# Reshaping a nanobody interface with a VapC family toxin

The target is a VapC family toxin from a type II toxin-antitoxin system of an Acidobacteriota bacterium, and the binder is a 121-residue nanobody.

Target sequence: MSKPTSVLDSSAILAVLNAENGATNVEPLLSRSIVSSVNVAEVLTKLVERNISLKNALENFLKLGLKIVEFDVNQAAKVAELRPVTKHLGLSLGDRSCLSLAISENITAVTADKIWSSLNLCKVKVIR

Starting design: QVQLQESGGGLVQPGGSLRLSCAASGRTSRIRAMSWFRQAPGKEREFVAVARTFGGFIFYADSVQGRFTVSRDDAKNTVYLQMNSLKPEDTAVYYCAIKIPGQGGELEEYWGQGTQVTVSA

A model of the two together, with the target as the first chain:
Amino acid sequence: MSKPTSVLDSSAILAVLNAENGATNVEPLLSRSIVSSVNVAEVLTKLVERNISLKNALENFLKLGLKIVEFDVNQAAKVAELRPVTKHLGLSLGDRSCLSLAISENITAVTADKIWSSLNLCKVKVIR
Amino acid sequence: QVQLQESGGGLVQPGGSLRLSCAASGRTSRIRAMSWFRQAPGKEREFVAVARTFGGFIFYADSVQGRFTVSRDDAKNTVYLQMNSLKPEDTAVYYCAIKIPGQGGELEEYWGQGTQVTVSA
């Protein structure tokens, strides 16, 4: 993969997999996008909650071709640092994992959640 | 307007097979997903399978994984559901659904009338 341009939030990935509004804004980004393994867990969990087998969910997830960035202790510290400045928006651990990765890589965070557009932490693309 | 017509339902013995078809007609350009759902008497409608246009993604409900196969014929705007190793618990009305961009750009979901599948000795 050439240098990534985007980090995908769980909602952006699910929009592609589930054919949701905004999917077409994510589809052209996939080949240059990365994702935190925390967001991978969220996506797979949502698919399993819909009664899709884990094997089938993982097979389809891997077809996206995303580079998965493993979540380590340094990322955990950065995620914690984001809590005070994101607390008022109620952002989850997964949301902060996506954002911290985008900040560290100096690239765009891609999400379906419009509330992210009020942040001044990194460039944000809201897909719908 | 979009119309969906399911076919291929019927009565079959346990262990048997059926092939369902669903043809979409009308405003059918840019279909984003073609899906199968089912509803047994007294139960909620449940997901069975979907074939996405983008990426070739195919999802199955865990209860049918390995027994059912969804496929598409894009030239005919038709989705198929091959159902093998049928069990009495597969008895339901099977519905086809598709997602298409609407005039305002928002995705719209259209449903067929359903076809009955009955699995009994």
């Amino acid at each position: 993969m050439s240098k990534p341009t985007s980090v995908l939030d769980s909602s952006a990935i699910l929009a592609v997999l589930n054919a949701e509004n905004g999917a077409t804004n994510v589809e052209p980004l996939l080949s240059r996008s990365i994702v935190s393994s925390v967001n991978v867990a969220e996506v797979l969990t949502k698919l399993v909650e819909r009664n899709i087998s884990l094997k089938n969910a993982l097979e389809n997830f891997l077809k996206l071709g995303l580079k998965i960035v493993e979540f380590d202790v340094n990322q955990a510290a950065k995620v914690a640092e984001l809590r005070p400045v994101t607390k008022h928006l109620g952002l989850s651990l997964g949301d902060r994992s996506c954002l911290s990765l985008a900040i560290s890589e100096n690239i765009t965070a891609v999400t379906a959640d419009k509330i992210w557009s009020s942040l001044n932490l990194c460039k944000v693309k809201v897909i719908r | 307007q979009v119309q969906l017509q399911e076919s291929g339902g019927g009565l079959v013995q346990p262990g048997g097979s059926l092939r369902l078809s669903c043809a979409a007609s009308g405003r059918t350009s840019r279909i984003r997903a073609m899906s199968w759902f089912r509803q047994a008497p007294g139960k909620e409608r449940e997901f069975v399978a979907v074939a996405r246009t983008f990426g070739g993604f195919i999802f199955y409900a865990d209860s049918v994984q390995g027994r059912f196969t969804v496929s598409r014929d894009d030239a005919k705007n038709t989705v198929y559901l091959q159902m093998n190793s049928l069990k009495p618990e597969d008895t339901a009305v099977y519905y086809c659904a598709i997602k298409i961009p609407g005039q305002g750009g928002e995705l719209e979901e259209y449903w067929g009338q359903g076809t009955q599948v009955t699995v009994s000795a």

The starting design leans mainly on CDR2. Its F54, F57 and F59 cover a largely hydrophobic, mostly helical patch formed by target V16, L17, L30, L47, I52 and L64. The binder's R32 and R52 form salt bridges with target E27, and the backbone of its I58 and Y60 hydrogen-bonds to target N56. CDR3 reaches the target loop around A19, E20 and N21.

Residues are numbered sequentially along each chain, not by an antibody scheme, and substitutions always refer to the binder. All structures and effects described here are computed, and none has been confirmed by experiment.

## F57L and E106K

With F57L in CDR2 and E106K in CDR3, the modelled interface improves. Leucine keeps the phenylalanine's contacts with target L17, N60 and K63 but no longer reaches L64. K106 only grazes target N21, to which the glutamate was hydrogen-bonded. These contacts do not explain the gain, although a lysine may suit the neighbourhood of target E20. This becomes the working design.

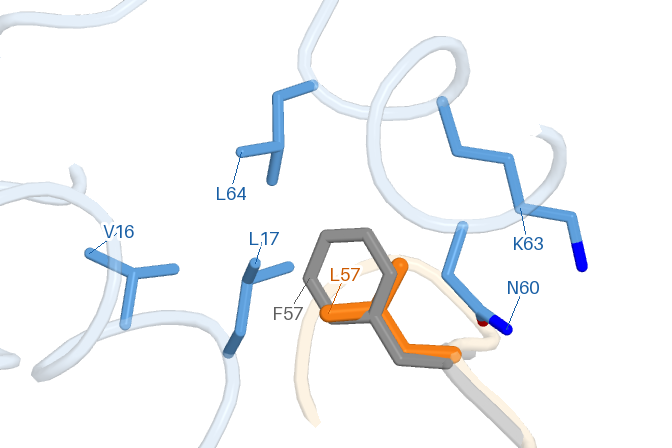
F57L beside target L17, N60, K63 and L64, with the old side chain gray, the new one orange and target residues blue. These views use one predicted model apiece and draw its polar contacts as dashes; the text counts only contacts that most of the models share.

## F54N, L57T, I58M and G105Y

The predicted effect of F54N, L57T, I58M and G105Y is strongly negative, and no reliable binding mode emerges. Binder F54 lay against target V16, E27 and L30, and binder L57 against target L17. Small polar replacements plausibly cover these greasy surfaces poorly, though the other substitutions may share the blame.

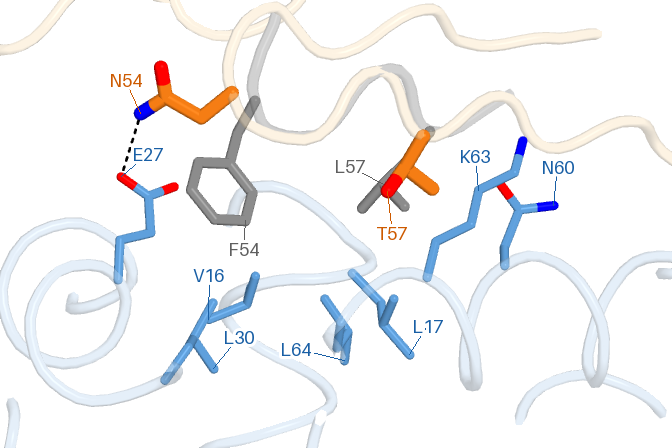
L57T and F54N near target V16, L17, L30 and N60.

## F54S, G56D, F59Y and L107I

Combining F54S, G56D, F59Y and L107I makes the modelled interface deteriorate sharply, leaving the nanobody's placement uncertain. Serine removes most of the side chain that met target V16, while tyrosine adds a hydroxyl to the ring beside target L17, L47 and I52. Binder G56, whose backbone bonded to target K63, also loses glycine's flexibility. Any of these could matter.

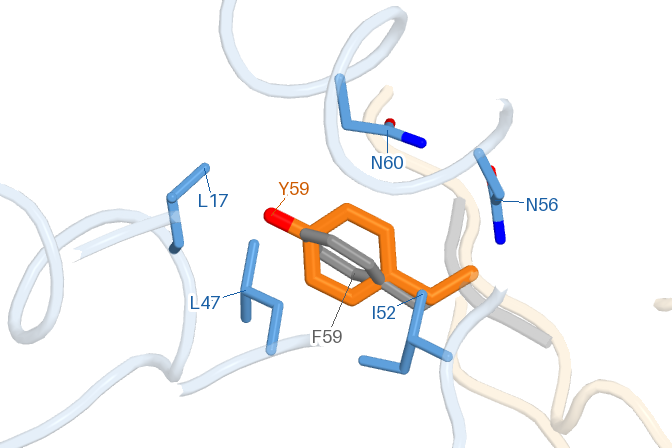
F59Y among target L17, L47, I52 and N60.

## F54L, G55T, L57I and F59W

For F54L, G55T, L57I and F59W, all in CDR2, the predicted effect is strongly negative. Binder W59 adds contacts with target N56 and A57 and a hydrogen bond to the L17 backbone, and binder T55 reaches target L64. However, binder L54 loses target V16 and L30, and the backbone bonds from binder I58 and Y60 to target N56, and from binder D62 to target N51, disappear. The bulky tryptophan may be levering this stretch away.

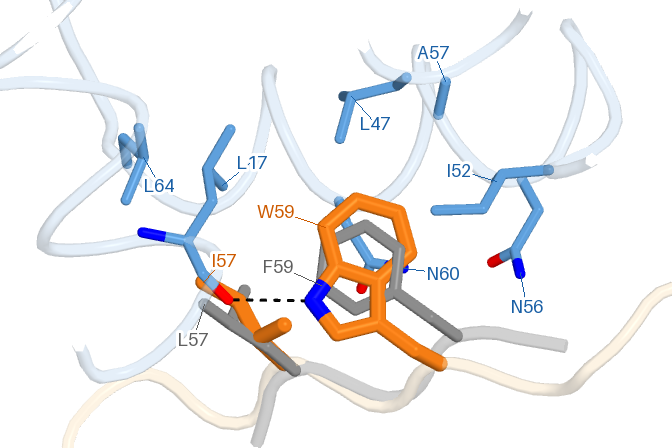
F59W and L57I with target L17, L47, I52, N56 and N60.

## F54L, G55N, G56R and L57D

The modelled interface deteriorates severely with F54L, G55N, G56R and L57D, and the complex has no dependable arrangement. Aspartate puts a charge where leucine touched target L17, and arginine replaces a glycine next to the positively charged target K63. Both are plausible costs that cannot be separated here.

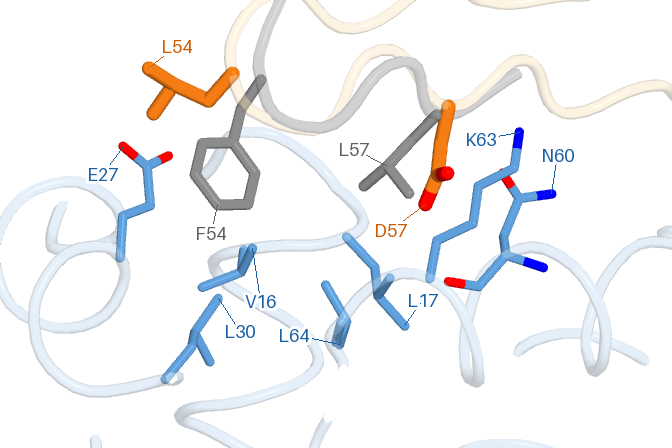
F54L and L57D laid onto the earlier design's pose, near target V16, L17, L30 and K63.

## F54V, G55K, I58L and G105D

The predicted effect of F54V, G55K, I58L and G105D is positive. Valine keeps target V16 and E27 while giving up L30, and binder K55 lies along target K63 and L64, probably using the hydrocarbon part of its side chain. Binder L58 preserves the backbone bonds to target N56 and N60.

In CDR3, where glycine only brushed target N21, D105 bonds backbone to backbone with target G22, hydrogen-bonds to N25 and meets R128, whose charge complements it. These additions appear to outweigh the loss of binder L57's contact with target L17 and binder G56's bond to target K63. This is the new working design.

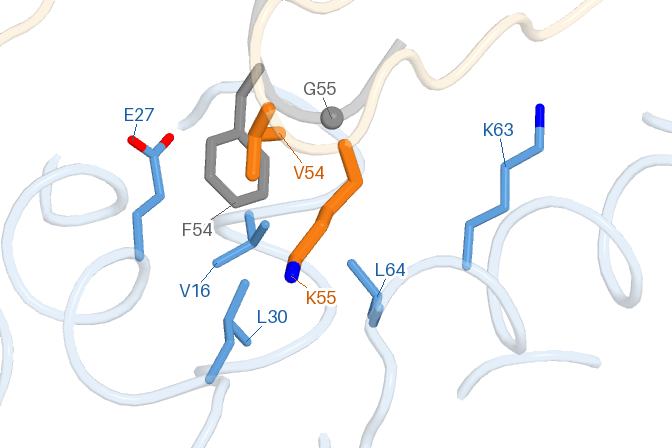
F54V and G55K beside target V16, E27, L30, K63 and L64.

## L57F and L107G

Pairing L57F with L107G has a large negative predicted effect, with no trustworthy docking. Glycine removes the leucine that rested on target A19 and may loosen the backbone bonded to target N21. The starting design accommodated F57, so the cause may be L107G or a poorer fit of the ring in the altered CDR2.

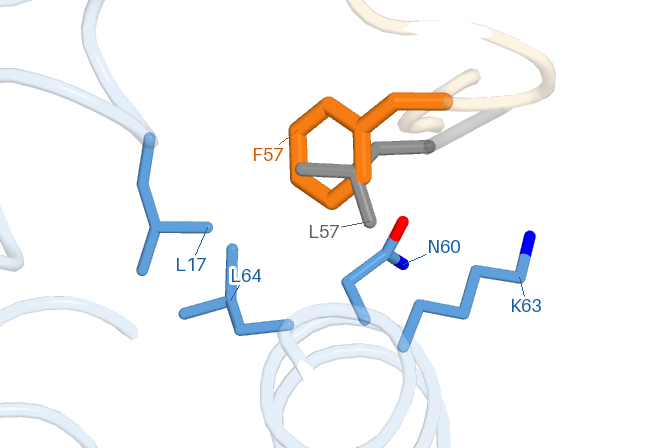
L57F near target L17, N60, K63 and L64.

## V54N, L58Y, K99W and D105Y

With V54N, L58Y, K99W and D105Y, the modelled interface deteriorates drastically and the binding position is unresolved. Asparagine again brings a polar group toward target V16. In CDR3, large aromatics replace the lysine that bonded to the target A19 backbone and the aspartate beside target N25 and R128, probably a poor match for this polar area.

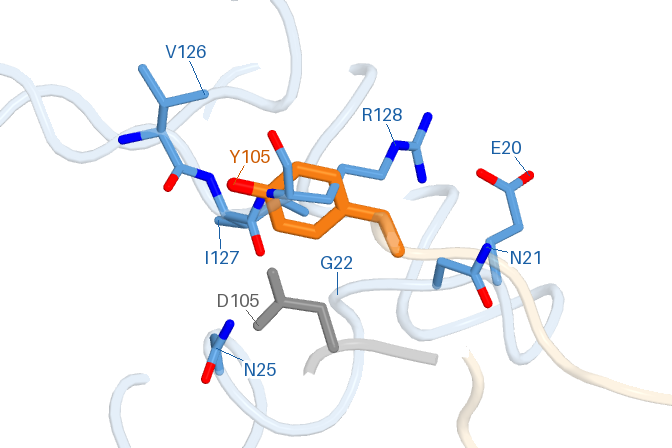
D105Y laid onto the earlier design's pose, near target N21, G22, N25 and R128.

## R32W and D105N

R32W in CDR1 and D105N together have a negative predicted effect. Tryptophan trades the salt bridge with target E27 for packing against target A23, T24 and E27. Asparagine keeps target G22 and R128 and bonds to the I127 backbone, but loses N25. Either tryptophan's bulk or the missing negative charge could be responsible.

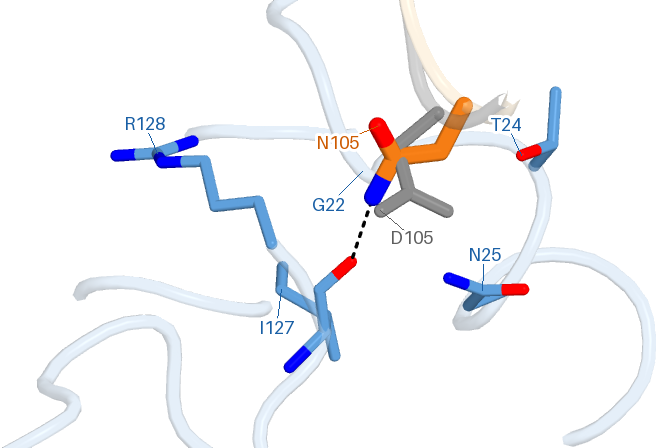
D105N with target G22, N25, I127 and R128.

## R32G and F59L

R32G with F59L leaves the modelled interface about as good as before. Glycine gives up the salt bridge to target E27, and leucine retains target N60 but not L17, L47 or I52. Binder G56 regains its bond to target K63, which hardly explains such tolerance. Neither original side chain seems indispensable, but the working design keeps both.

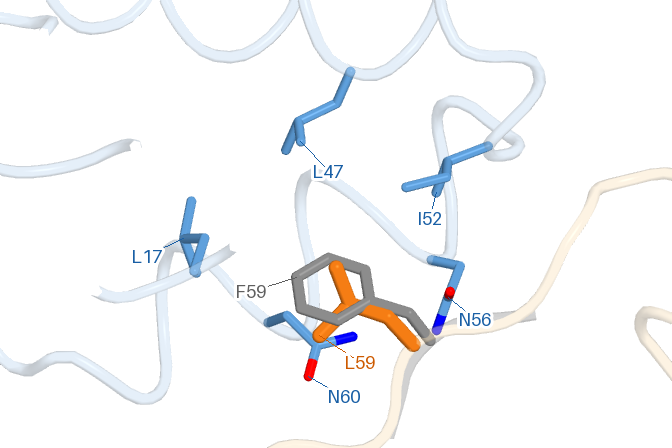
F59L facing target L17, L47, I52 and N60.

## F59V and L107Q

Under F59V and L107Q, the modelled interface deteriorates. Valine reaches only target I52, and glutamine keeps the backbone bond to target N21 but loses the contact with A19. Since leucine at binder position 59 was tolerated with little packing, the cost may come from losing target N60 or from the more polar residue at binder position 107.

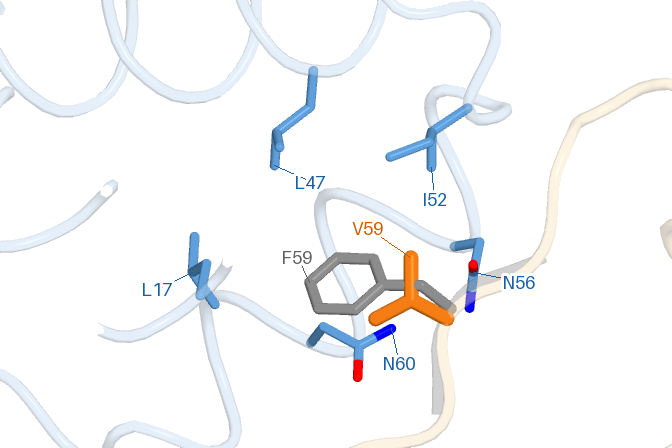
F59V near target L17, L47, I52 and N60.

## K55G and D105G

Restoring two glycines through K55G and D105G has a strongly negative predicted effect. Binder G55 loses target L64 and scarcely meets K63. Binder G105 keeps the backbone bond to target G22 but loses N25 and R128. The lysine and aspartate therefore matter as a pair, through their contacts or perhaps by steadying their loops, though their individual shares are unknown.

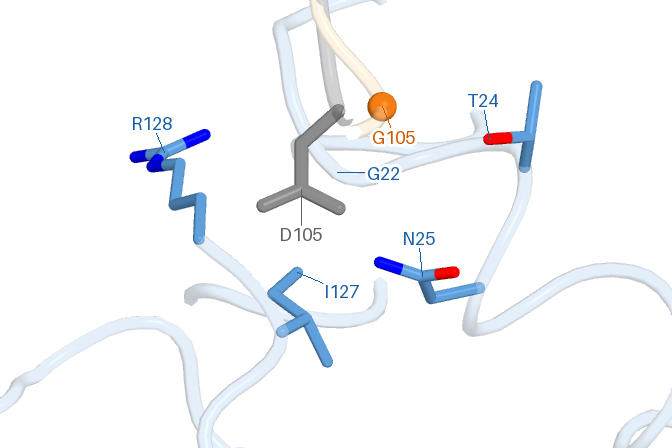
D105G beside target G22, N25 and R128.

## R52V, L58I, F59R and L107P

The predicted effect of R52V, L58I, F59R and L107P is roughly neutral. Binder V52 only skims target V16 and L17, both salt bridges to target E27 vanish, and binder V54 and K55 lose some packing. In apparent compensation, binder R59 hydrogen-bonds to target N18, N60 and the L17 backbone while lying against target I52, and proline settles against target E20 and N21. The working design is unchanged.

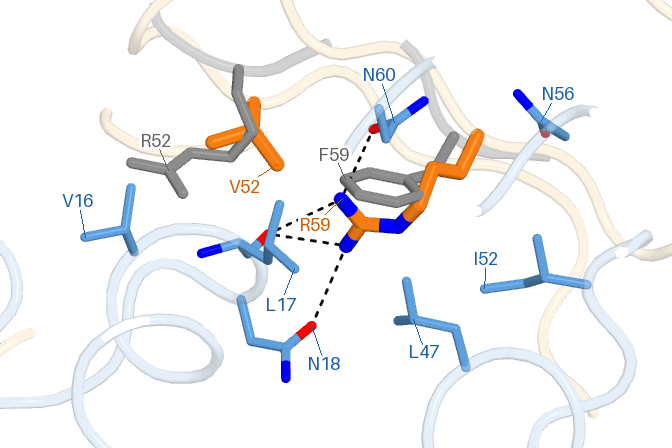
F59R and R52V with target V16, L17, N18, I52 and N60.

## R52Y and L58Q

R52Y and L58Q make the modelled interface deteriorate. The arginine bonded to the target V16 backbone and paired with E27, whereas tyrosine bonds to the target L17 backbone and lies across L17, N18 and A19. Glutamine keeps the backbone bonds to target N56 and N60. The contacts give no clear cause, although the rigid ring may fit awkwardly.

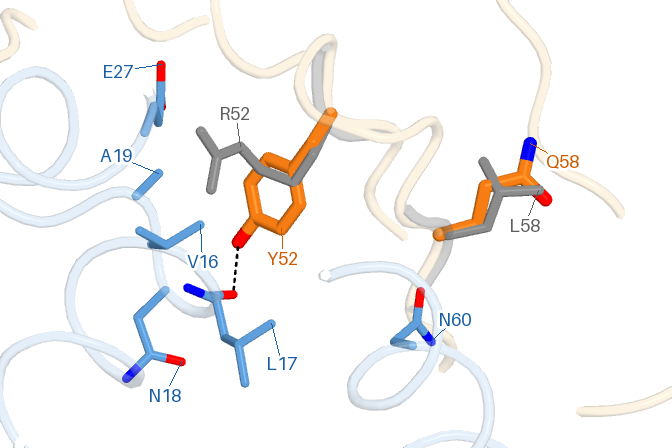
R52Y and L58Q with target L17, N18, A19, E27 and N60.

## R52L and T53K

With R52L and T53K, the modelled interface improves. Leucine gives up the arginine's salt bridge and hydrogen bond and instead nestles against target L17, a hydrophobic match that may avoid the cost of burying a charge. Binder R32 keeps target E27 and gains T24, while binder K55 loses target K63. Neither T53 nor K53 makes lasting contact with the target, so any contribution from the lysine is probably indirect. Both substitutions enter the working design.

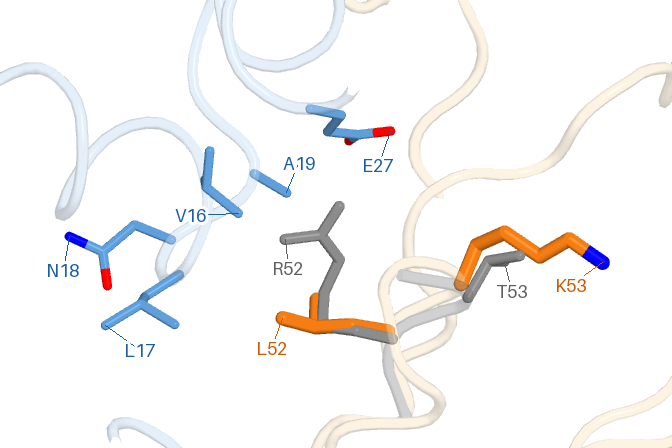
R52L and T53K near target V16, L17, A19 and E27.

## R32L and L52I

R32L combined with L52I has essentially no predicted effect. Binder L32 retains target T24 without the salt bridge to E27, binder I52 makes only faint contact with target V16, L17 and A19, and binder K55 recovers target K63. Charge pairing with E27 again looks optional, and the working design stays.

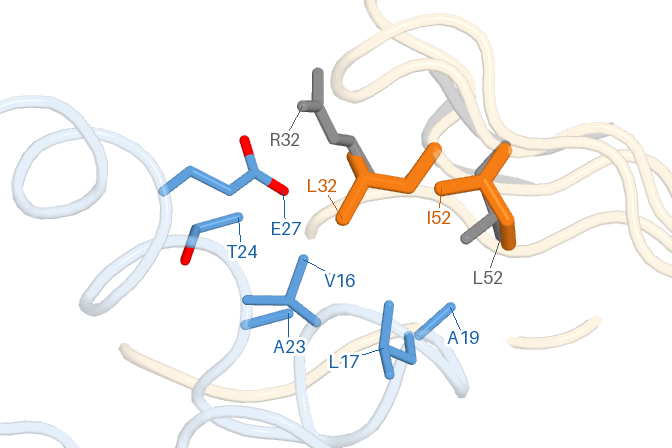
R32L and L52I with target V16, L17, T24 and E27.

## L52R and L57W

The predicted effect of L52R and L57W is sharply negative, and no convincing complex forms. Arginine displaces the leucine on target L17, but earlier designs docked with it. Suspicion thus falls more on tryptophan, which may be too large for leucine's place beside target N60 and K63.

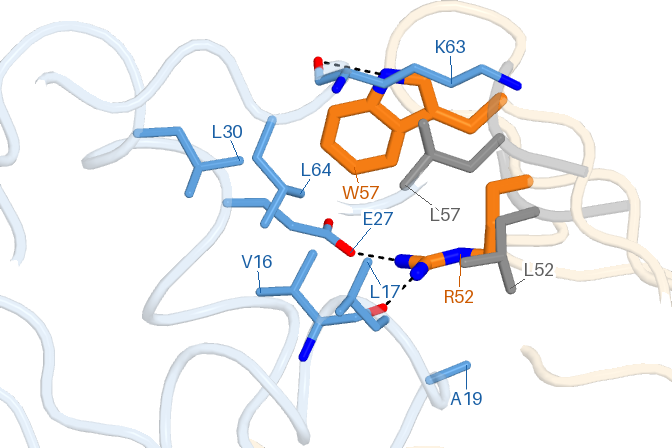
L57W and L52R near target L17, E27, K63 and L64.

## What this target asks of a binder

The best design carries R52L, T53K, F54V, G55K, F57L, I58L, G105D and E106K. Its interface is confidently modelled and predicted to be far better than the starting one.

Final design: QVQLQESGGGLVQPGGSLRLSCAASGRTSRIRAMSWFRQAPGKEREFVAVALKVKGLLFYADSVQGRFTVSRDDAKNTVYLQMNSLKPEDTAVYYCAIKIPGQGDKLEEYWGQGTQVTVSA

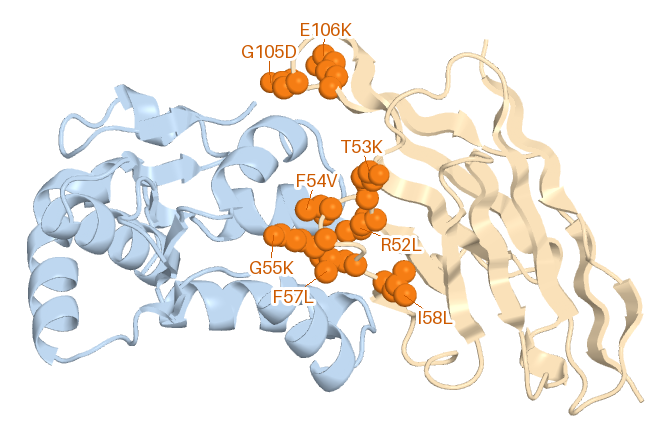
The final complex, with the target pale blue, the binder pale orange and side chains that differ from the start as orange spheres.

The predictions favor compact hydrophobic side chains in CDR2: binder L52 on target L17, binder V54 on target V16, and binder L57 beside target N60 and K63. Binder F59 covers target L17, L47 and I52, although leucine and arginine are tolerated there in particular combinations. The backbone bonds from binder positions 58, 60 and 62 to target N56, N60 and N51 appear worth preserving.

Binder K55 against target L64 and binder D105 near target G22 and R128 have strong support as a pair. Binder K99 and L107 hold the target's A19 to N21 loop, while salt bridges to target E27 seem dispensable.

The predictions disfavor designs with polar residues at binder positions 54 or 57, charged replacements for binder G56, tryptophan at 57 or 59, or tyrosine at 52, 59 or 105. Each of these appears alongside other substitutions, so they are cautions rather than isolated effects.